# Designing a helical minibinder for a DUF2116 zinc-ribbon protein

A phenylalanine on one of the target's strands lies at the heart of this site, flanked by loops and a helix. The target is a DUF2116 family Zn-ribbon domain-containing protein from Belliella, possibly a single domain of it. All structures and binding outcomes here are computed, and none comes from an experiment.

Target sequence: MIIEKRYCKKCNEPIYGRSDKVFCDDGCRNAYNNIHRKETNDCVVKIYKQLRLNRKILEKIYTGGVGNVRVPRNKMLKLGYNFLYLTNFQVDYKGDQYEYCFDYGYLVLDKDWVLVVKDMFE

The 94-residue starting binder, which meets the target mainly through its helices 1 and 3: DDDADRLSISELVEEFRQEFREFVRELRRSRDRRSRRRILREFRRFQARIVQKLDERIAALNDPDARFFALQLLRQIRKSRRQFLAYLRRLDRQ

Predicted complex (target, then binder):
Amino acid sequence: MIIEKRYCKKCNEPIYGRSDKVFCDDGCRNAYNNIHRKETNDCVVKIYKQLRLNRKILEKIYTGGVGNVRVPRNKMLKLGYNFLYLTNFQVDYKGDQYEYCFDYGYLVLDKDWVLVVKDMFE
Amino acid sequence: DDDADRLSISELVEEFRQEFREFVRELRRSRDRRSRRRILREFRRFQARIVQKLDERIAALNDPDARFFALQLLRQIRKSRRQFLAYLRRLDRQ
């Protein structure tokens, strides 16, 4: 019988015993689950999930129009957009401020309006 | 607690984004180089304050993934001075 070597997800040491064992012992399992369940799942999932939702909202608005789309901030809020979450922001040579969630973003027009754009910067 | 530091970081980044837009608007309305240099000094003080507060909050984060995303936004805040200067110089050439 050929037995494949397996490694602990927490400490990366070899595992011996049952084929369904993924941790050295209960200590490593509990530490991994507590750390990753509480902090990694909550933090990374919330941030990434909101960023992807924001991108999906921007994409839907952009593809629903012809070219760039002027839209009220309130409409974006009603769709579930969260302006605290972004992957990038910058000011171009003309003084225009852009804020992005991945490959979609918006130009900030004023406190009530944005212009939804697709990433044109390389 | 990471949740409180994460919220504080998001609020600091939002504060910076809002004020950065106002500083750019002040540059756009400016009429001479002396006022643009004053606006630049005010911007640099503001940016330094936000960077300092962000450094403190990010250092307190325990989650490495939350720290990674916050550091990427801090990097953009640090780069913003170059973008601000570029726009200022464009206005000076007009």

Each candidate is built on and compared with the template, the best design so far.

## Helix 1 and the target's strands

What does F to L at position 20 do? The modelled interface improves greatly. In helix 1, F20 rests against target V91, whereas L20 also reaches target F89 and Q97. The smaller, branched side chain probably fits this surface better than a flat ring. Binder R17 loses a hydrogen bond to target Y106, but L20 enters the template.

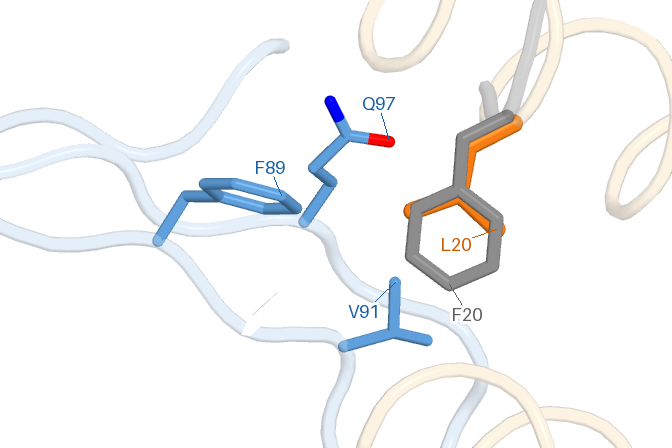
F to L at position 20 beside target F89, V91 and Q97, with the old side chain gray, the new one orange and target residues blue. Dashes in these pictures mark polar contacts in a single prediction; some don't hold up in repeat predictions, and the text doesn't count them.

How does R to S at position 28 fare? Computed binding goes down sharply. R28 hydrogen-bonds to the backbone of target G95; with serine, the binder takes a different pose and makes a backbone hydrogen bond to target Q97. Arginine's reach may help hold this end of helix 1 in place, and it stays.

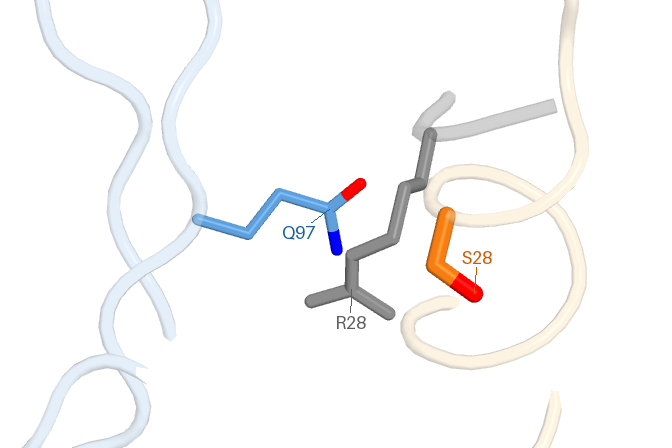
R to S at position 28 near target Q97, with the old binder laid onto the new pose.

## Where both helices meet the target

What follows from R to L at position 6 with A to W at position 66? The candidate scores far below the template, and no reliable pose emerges. Binder R6 had lain against target C43 and I47 and hydrogen-bonded to Y85, despite the like charge of target K46 nearby. A66, in helix 3, only grazed target I47. Tryptophan may crowd that spot, but either substitution could be responsible.

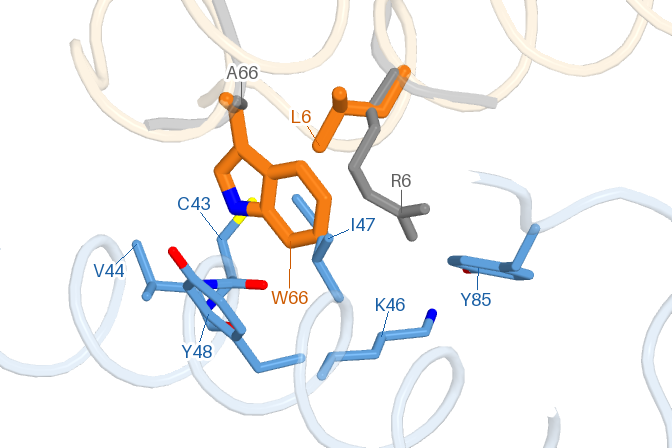
R to L at position 6 and A to W at position 66, laid onto the earlier pose near target C43, K46, I47 and Y85.

What about R to H at position 17 with Y to L at position 87? Predicted binding is greatly reduced, and the binder's placement becomes uncertain. In the template, R17 forms a salt bridge with target E99, hydrogen-bonds to the backbone of F83 and lies against L86 and F89. Binder Y87 covers target K94 and G95. Histidine lacks arginine's length and dependable charge, a plausible cause that cannot be separated from the lost tyrosine.

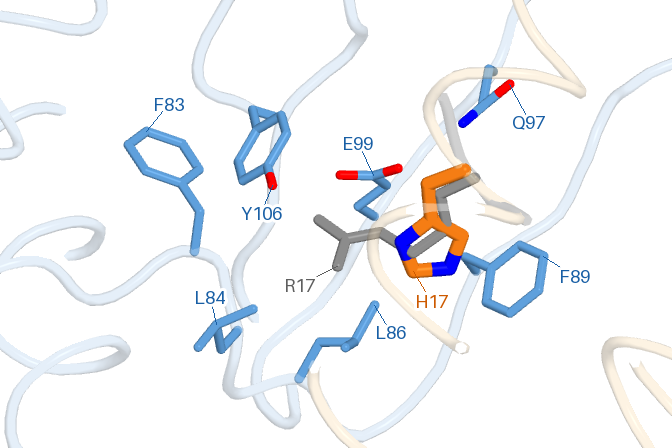
R to H at position 17, laid onto the earlier pose near target F83, L86, F89 and E99.

How does the binder take F to I at position 69 with Q to N at position 76, both in helix 3? It is predicted to bind better. I69 keeps the phenylalanine's contacts with target Y48 and L51 but leaves I47. N76 retains the hydrogen bond to target N88 and adds one to the backbone of F89, so the shorter amide may suit the strand's edge. Neither substitution is tested alone, and both join the template.

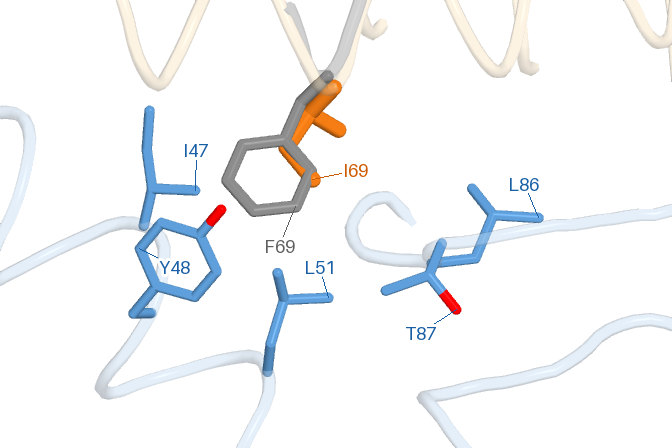
F to I at position 69 near target I47, Y48 and L51.

## The margins of the site

Does D to N at position 63 with R to Y at position 90 matter? Predicted binding is essentially unchanged. In a binder loop, D63 has no steady partner, and N63 only brushes target T40 and V44. Y90 leans on target Y93 as arginine did, and binder Y87 now touches it too. The template stays as it is.

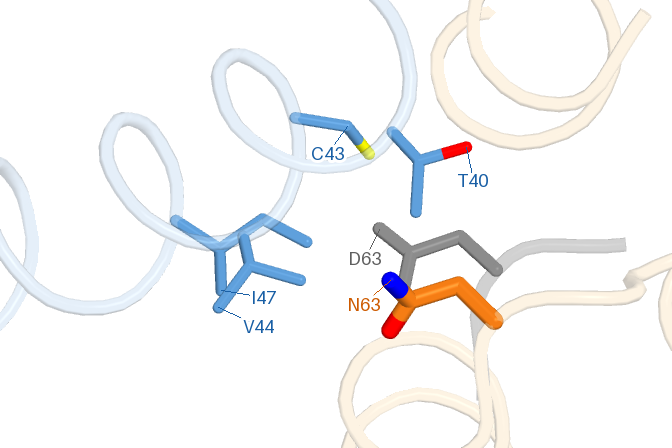
D to N at position 63 near target T40, C43, V44 and I47.

What comes of S to V at position 10 with Q to M at position 72? The modelled interface deteriorates. V10 sits more fully against target L84 than serine did, while M72, like glutamine, hardly reaches target T87. The pose shifts, though these contacts do not explain the decline.

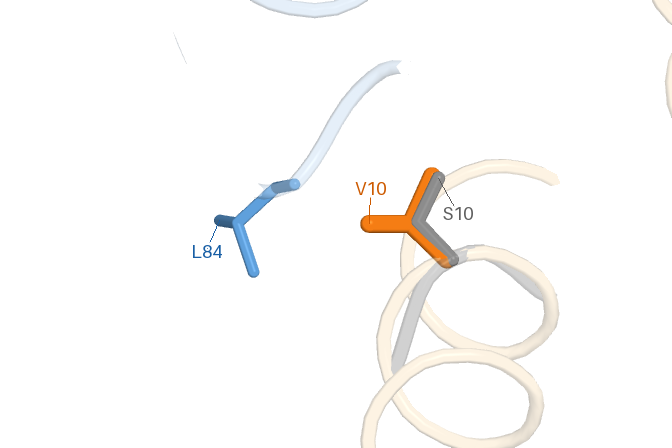
S to V at position 10 near target L84, with the old binder laid onto the new pose.

What does R to F at position 6 do alone? The candidate scores about level with the template. R6 by now only skims target I47, whereas the ring settles against I47 and Y85. Binder D2 also meets target C43, and binder D3 forms a salt bridge with target K46. The extra contacts bring no clear gain, so R6 remains.

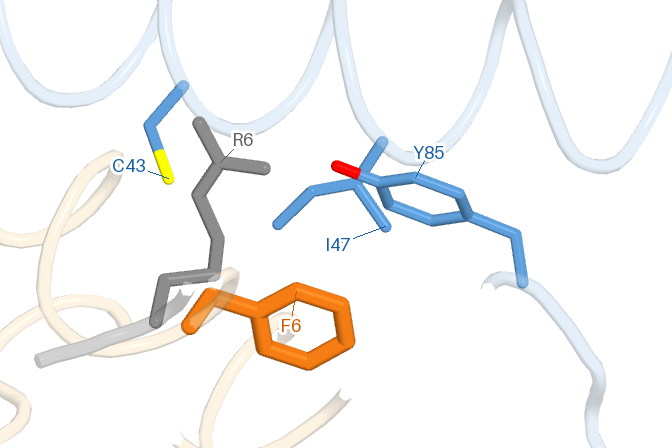
R to F at position 6 near target C43, I47 and Y85.

## Along the strands and their loops

How do V to L at position 13 and Q to M at position 83 fare together? Computed binding falls steeply, leaving no dependable pose. Binder V13 had lightly touched target F89, and binder Q83 had hydrogen-bonded to the backbone of target V91. Methionine cannot replace that bond, and leucine may crowd the ring; either could account for the result.

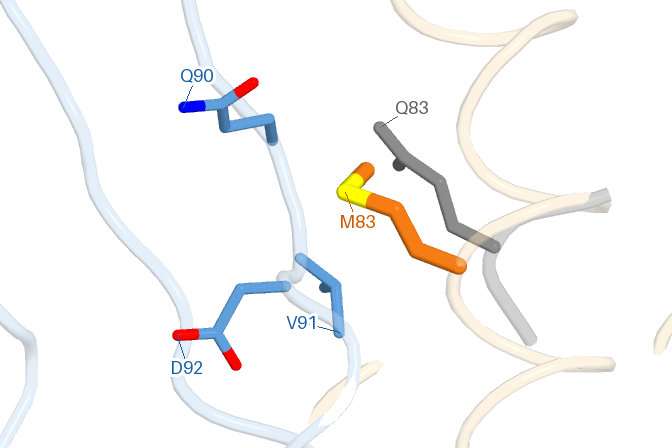
Q to M at position 83, laid onto the earlier pose near target Q90, V91 and D92.

What happens with A to L at position 66 and Y to Q at position 87? The binder is predicted to bind much worse. L66 gains packing against target V44 and I47. Q87 trades the ring's contact with target K94 for hydrogen bonds to the backbone of Y93 and K94, while binder Q83 loses its bond to target V91. The new contacts may come at the expense of overall fit.

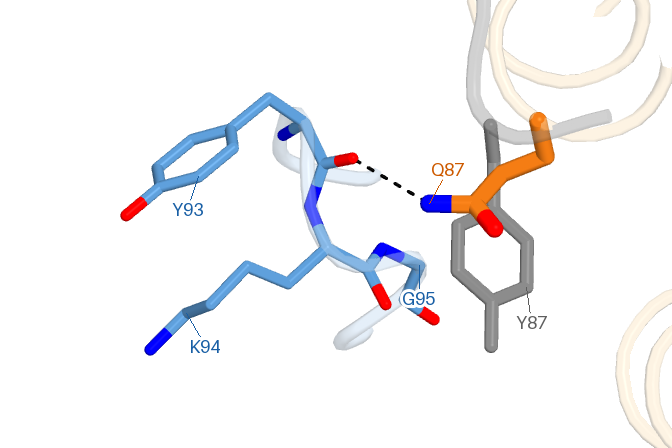
Y to Q at position 87 beside target Y93, K94 and G95.

What is the effect of L to H at position 73? The modelled interface deteriorates severely. In helix 3, L73 lies against target L86 and F89, but histidine keeps only L86. The pose shifts, binder D65 and I69 leave target Y48, and binder N76 loses its bond to the F89 backbone. A rigid, polar ring seems to fit poorly here, so leucine stays.

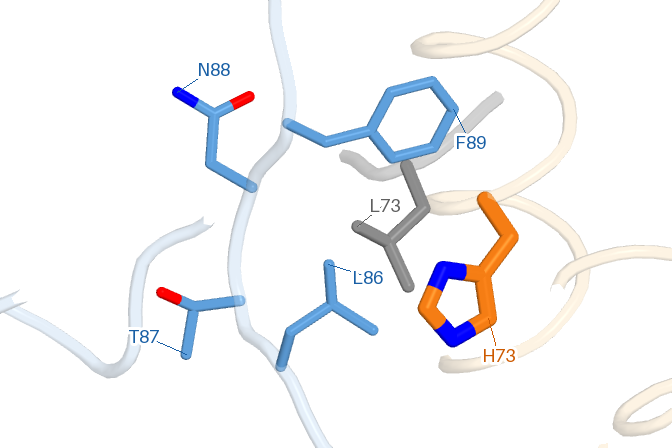
L to H at position 73 near target L86, T87, N88 and F89.

## Across the binding face

What does R to F at position 6 do alongside Q to N at position 72? Predicted binding is improved. F6 again meets target I47 and Y85, with the same added contacts from binder D2 and D3. N72 hydrogen-bonds to the backbone of target T87, which glutamine scarcely touched. Since F6 alone makes little difference, the gain probably comes from N72 or from the pairing. Both enter the template.

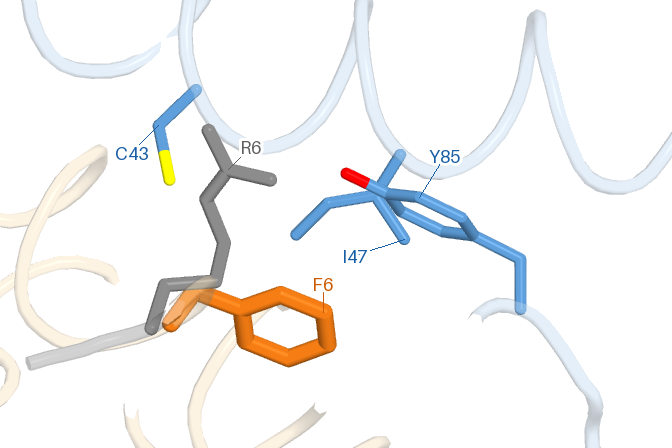
R to F at position 6 beside target C43, I47 and Y85.

How about D to N at position 63 with Y to F at position 87? The candidate scores far below the template. Binder D63 now rests on target T40 and V44, contacts that asparagine loses. F87 still covers target K94 and G95 and adds Y93, but the pose shifts, and binder D2, D3 and F6 lose their contacts with the target's helix. Which substitution drives this is unclear.

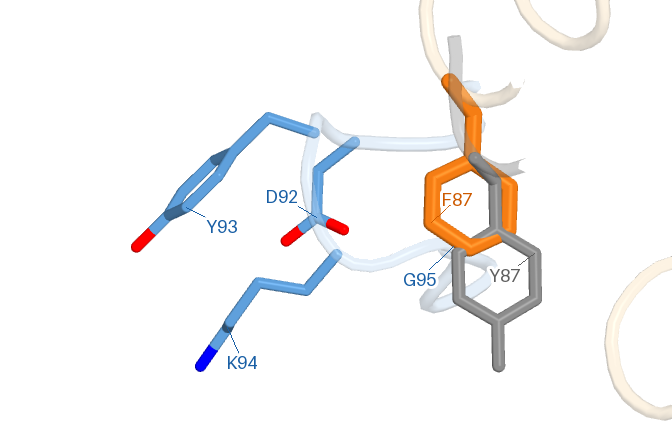
Y to F at position 87 near target D92, Y93, K94 and G95.

What results from E to K at position 11 with R to F at position 17? Computed binding goes down heavily, and the model finds no convincing placement. Binder E11 had only slight contact with target L84. Phenylalanine can reproduce neither R17's salt bridge to target E99 nor its side-chain bond to target F83. That loss is the likelier cause, though the charge reversal may contribute.

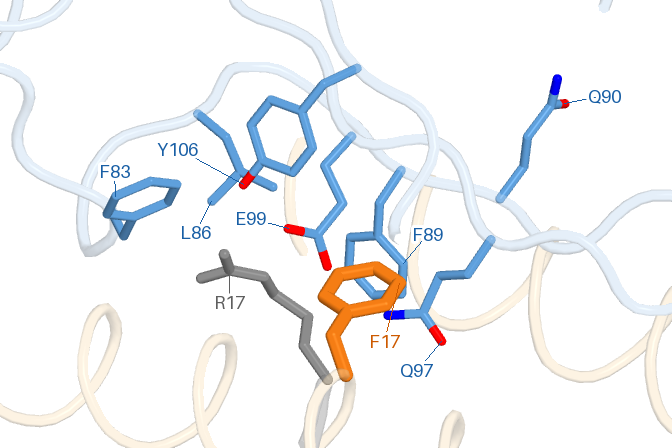
R to F at position 17, laid onto the earlier pose near target F83, L86, F89 and E99.

How do D to Y at position 63 and I to W at position 77 fare? Predicted binding is much reduced, with no trustworthy pose. Binder D63 had touched target T40 and V44, and binder I77 had sat against target F89. Both replacements are far bulkier, so crowding at either place is plausible.

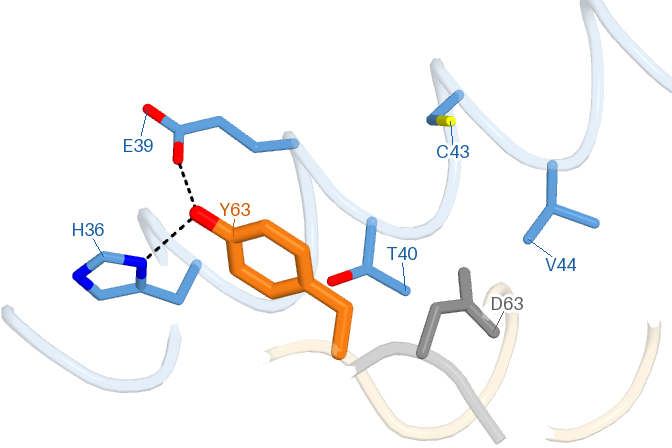
D to Y at position 63, laid onto the earlier pose near target T40, C43 and V44.

What follows from F to Y at position 6 with L to N at position 73? The binder is predicted to bind far worse. Y6 leaves target I47 and Y85 for L84. N73 gives up packing against target L86 and F89 and hydrogen-bonds to the L84 backbone, while binder N76 loses its bond to target F89. As with histidine at position 73, helix 3 seems to sit less well on the strand, although Y6 may share the blame.

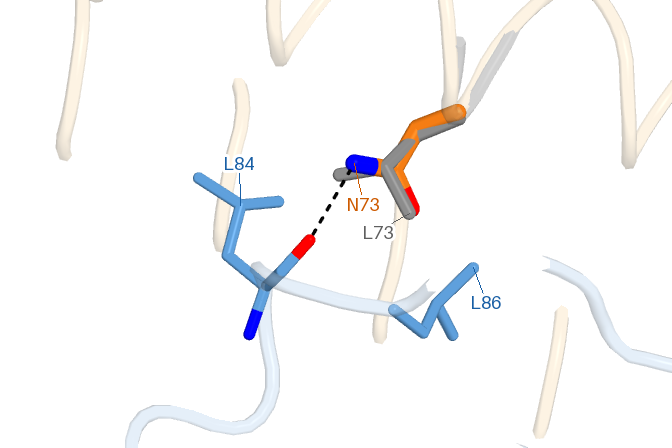
L to N at position 73 near target L84 and L86, with the old binder laid onto the new pose.

## The binder's tip and helix 3

Does D to S at position 1 have an effect? Computed binding holds about steady. Neither residue makes lasting contact with the target from the binder's tip, and D1 stays.

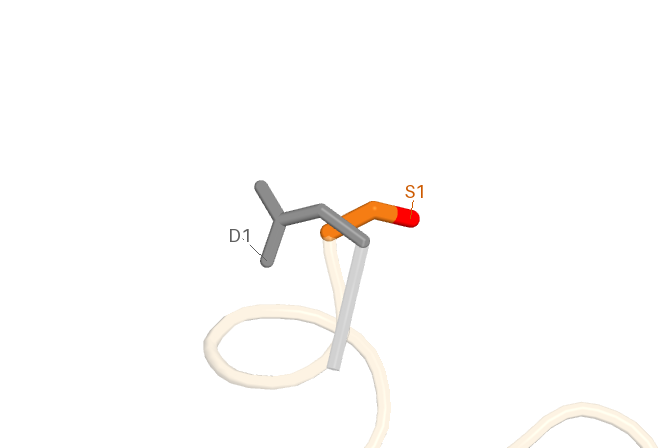
D to S at position 1, with no target residue close enough to draw.

What about L to Q at position 73 with R to E at position 90? The candidate scores about the same as the template. Q73 replaces leucine's packing with a hydrogen bond to the backbone of target L86, and E90 largely withdraws from target Y93. Binder N76 and K79 gain hydrogen bonds to target T87 and N88, respectively. These bonds may offset the lost packing, so a polar residue at position 73 is not always costly. The template is kept.

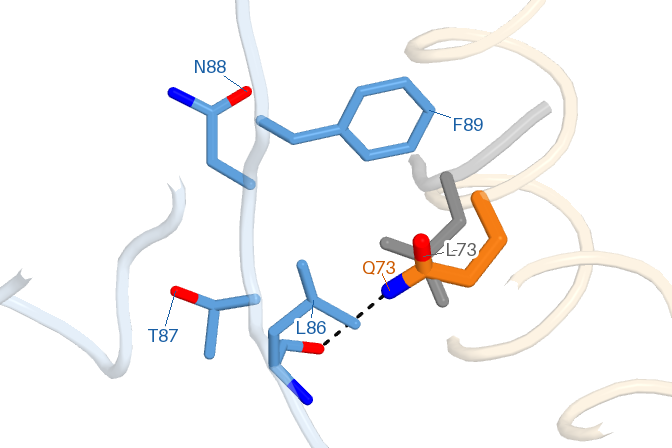
L to Q at position 73 near target L86, T87, N88 and F89.

## The resulting complex

The best design carries F6, L20, I69, N72 and N76. It scores far above the starting binder, and its interface is predicted with confidence.

Final sequence: DDDADFLSISELVEEFRQELREFVRELRRSRDRRSRRRILREFRRFQARIVQKLDERIAALNDPDARFIALNLLRNIRKSRRQFLAYLRRLDRQ

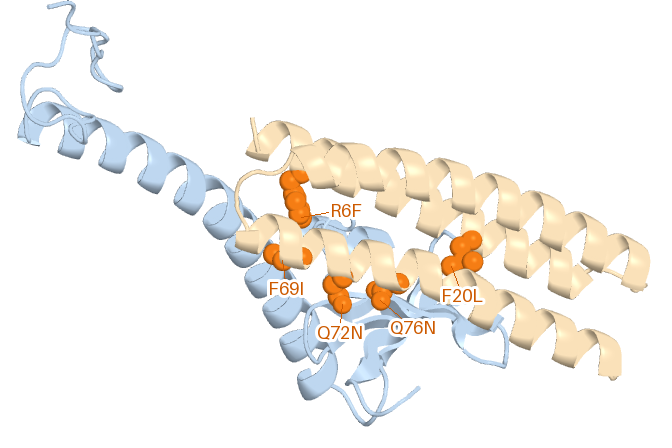
The whole final complex, with the target pale blue, the binder pale orange and side chains that differ from the start shown as orange spheres.

## What this target wants

The predictions favor nonpolar cover around target F89, supplied by binder F16, L20, L73 and I77, with leucine clearly preferred to phenylalanine at position 20. They also favor amides that hydrogen-bond to the strand's backbone: binder N72 to target T87, N76 to F89 and Q83 to V91. Arginine suits binder position 17, facing target E99, and position 28, reaching target G95. Binder F6 and I69 cover the target's helix around I47, and binder Y87 covers the loop at K94 and G95.

The clearest things to avoid are serine at binder position 28 and histidine at 73, though glutamine at 73 is tolerated alongside E90. Replacing binder R17 or Y87, or adding bulk at 66 or 77, also scores poorly, but only paired substitutions test these. Binder positions 1 and 90 appear permissive, and extra contacts alone do not ensure better predicted binding.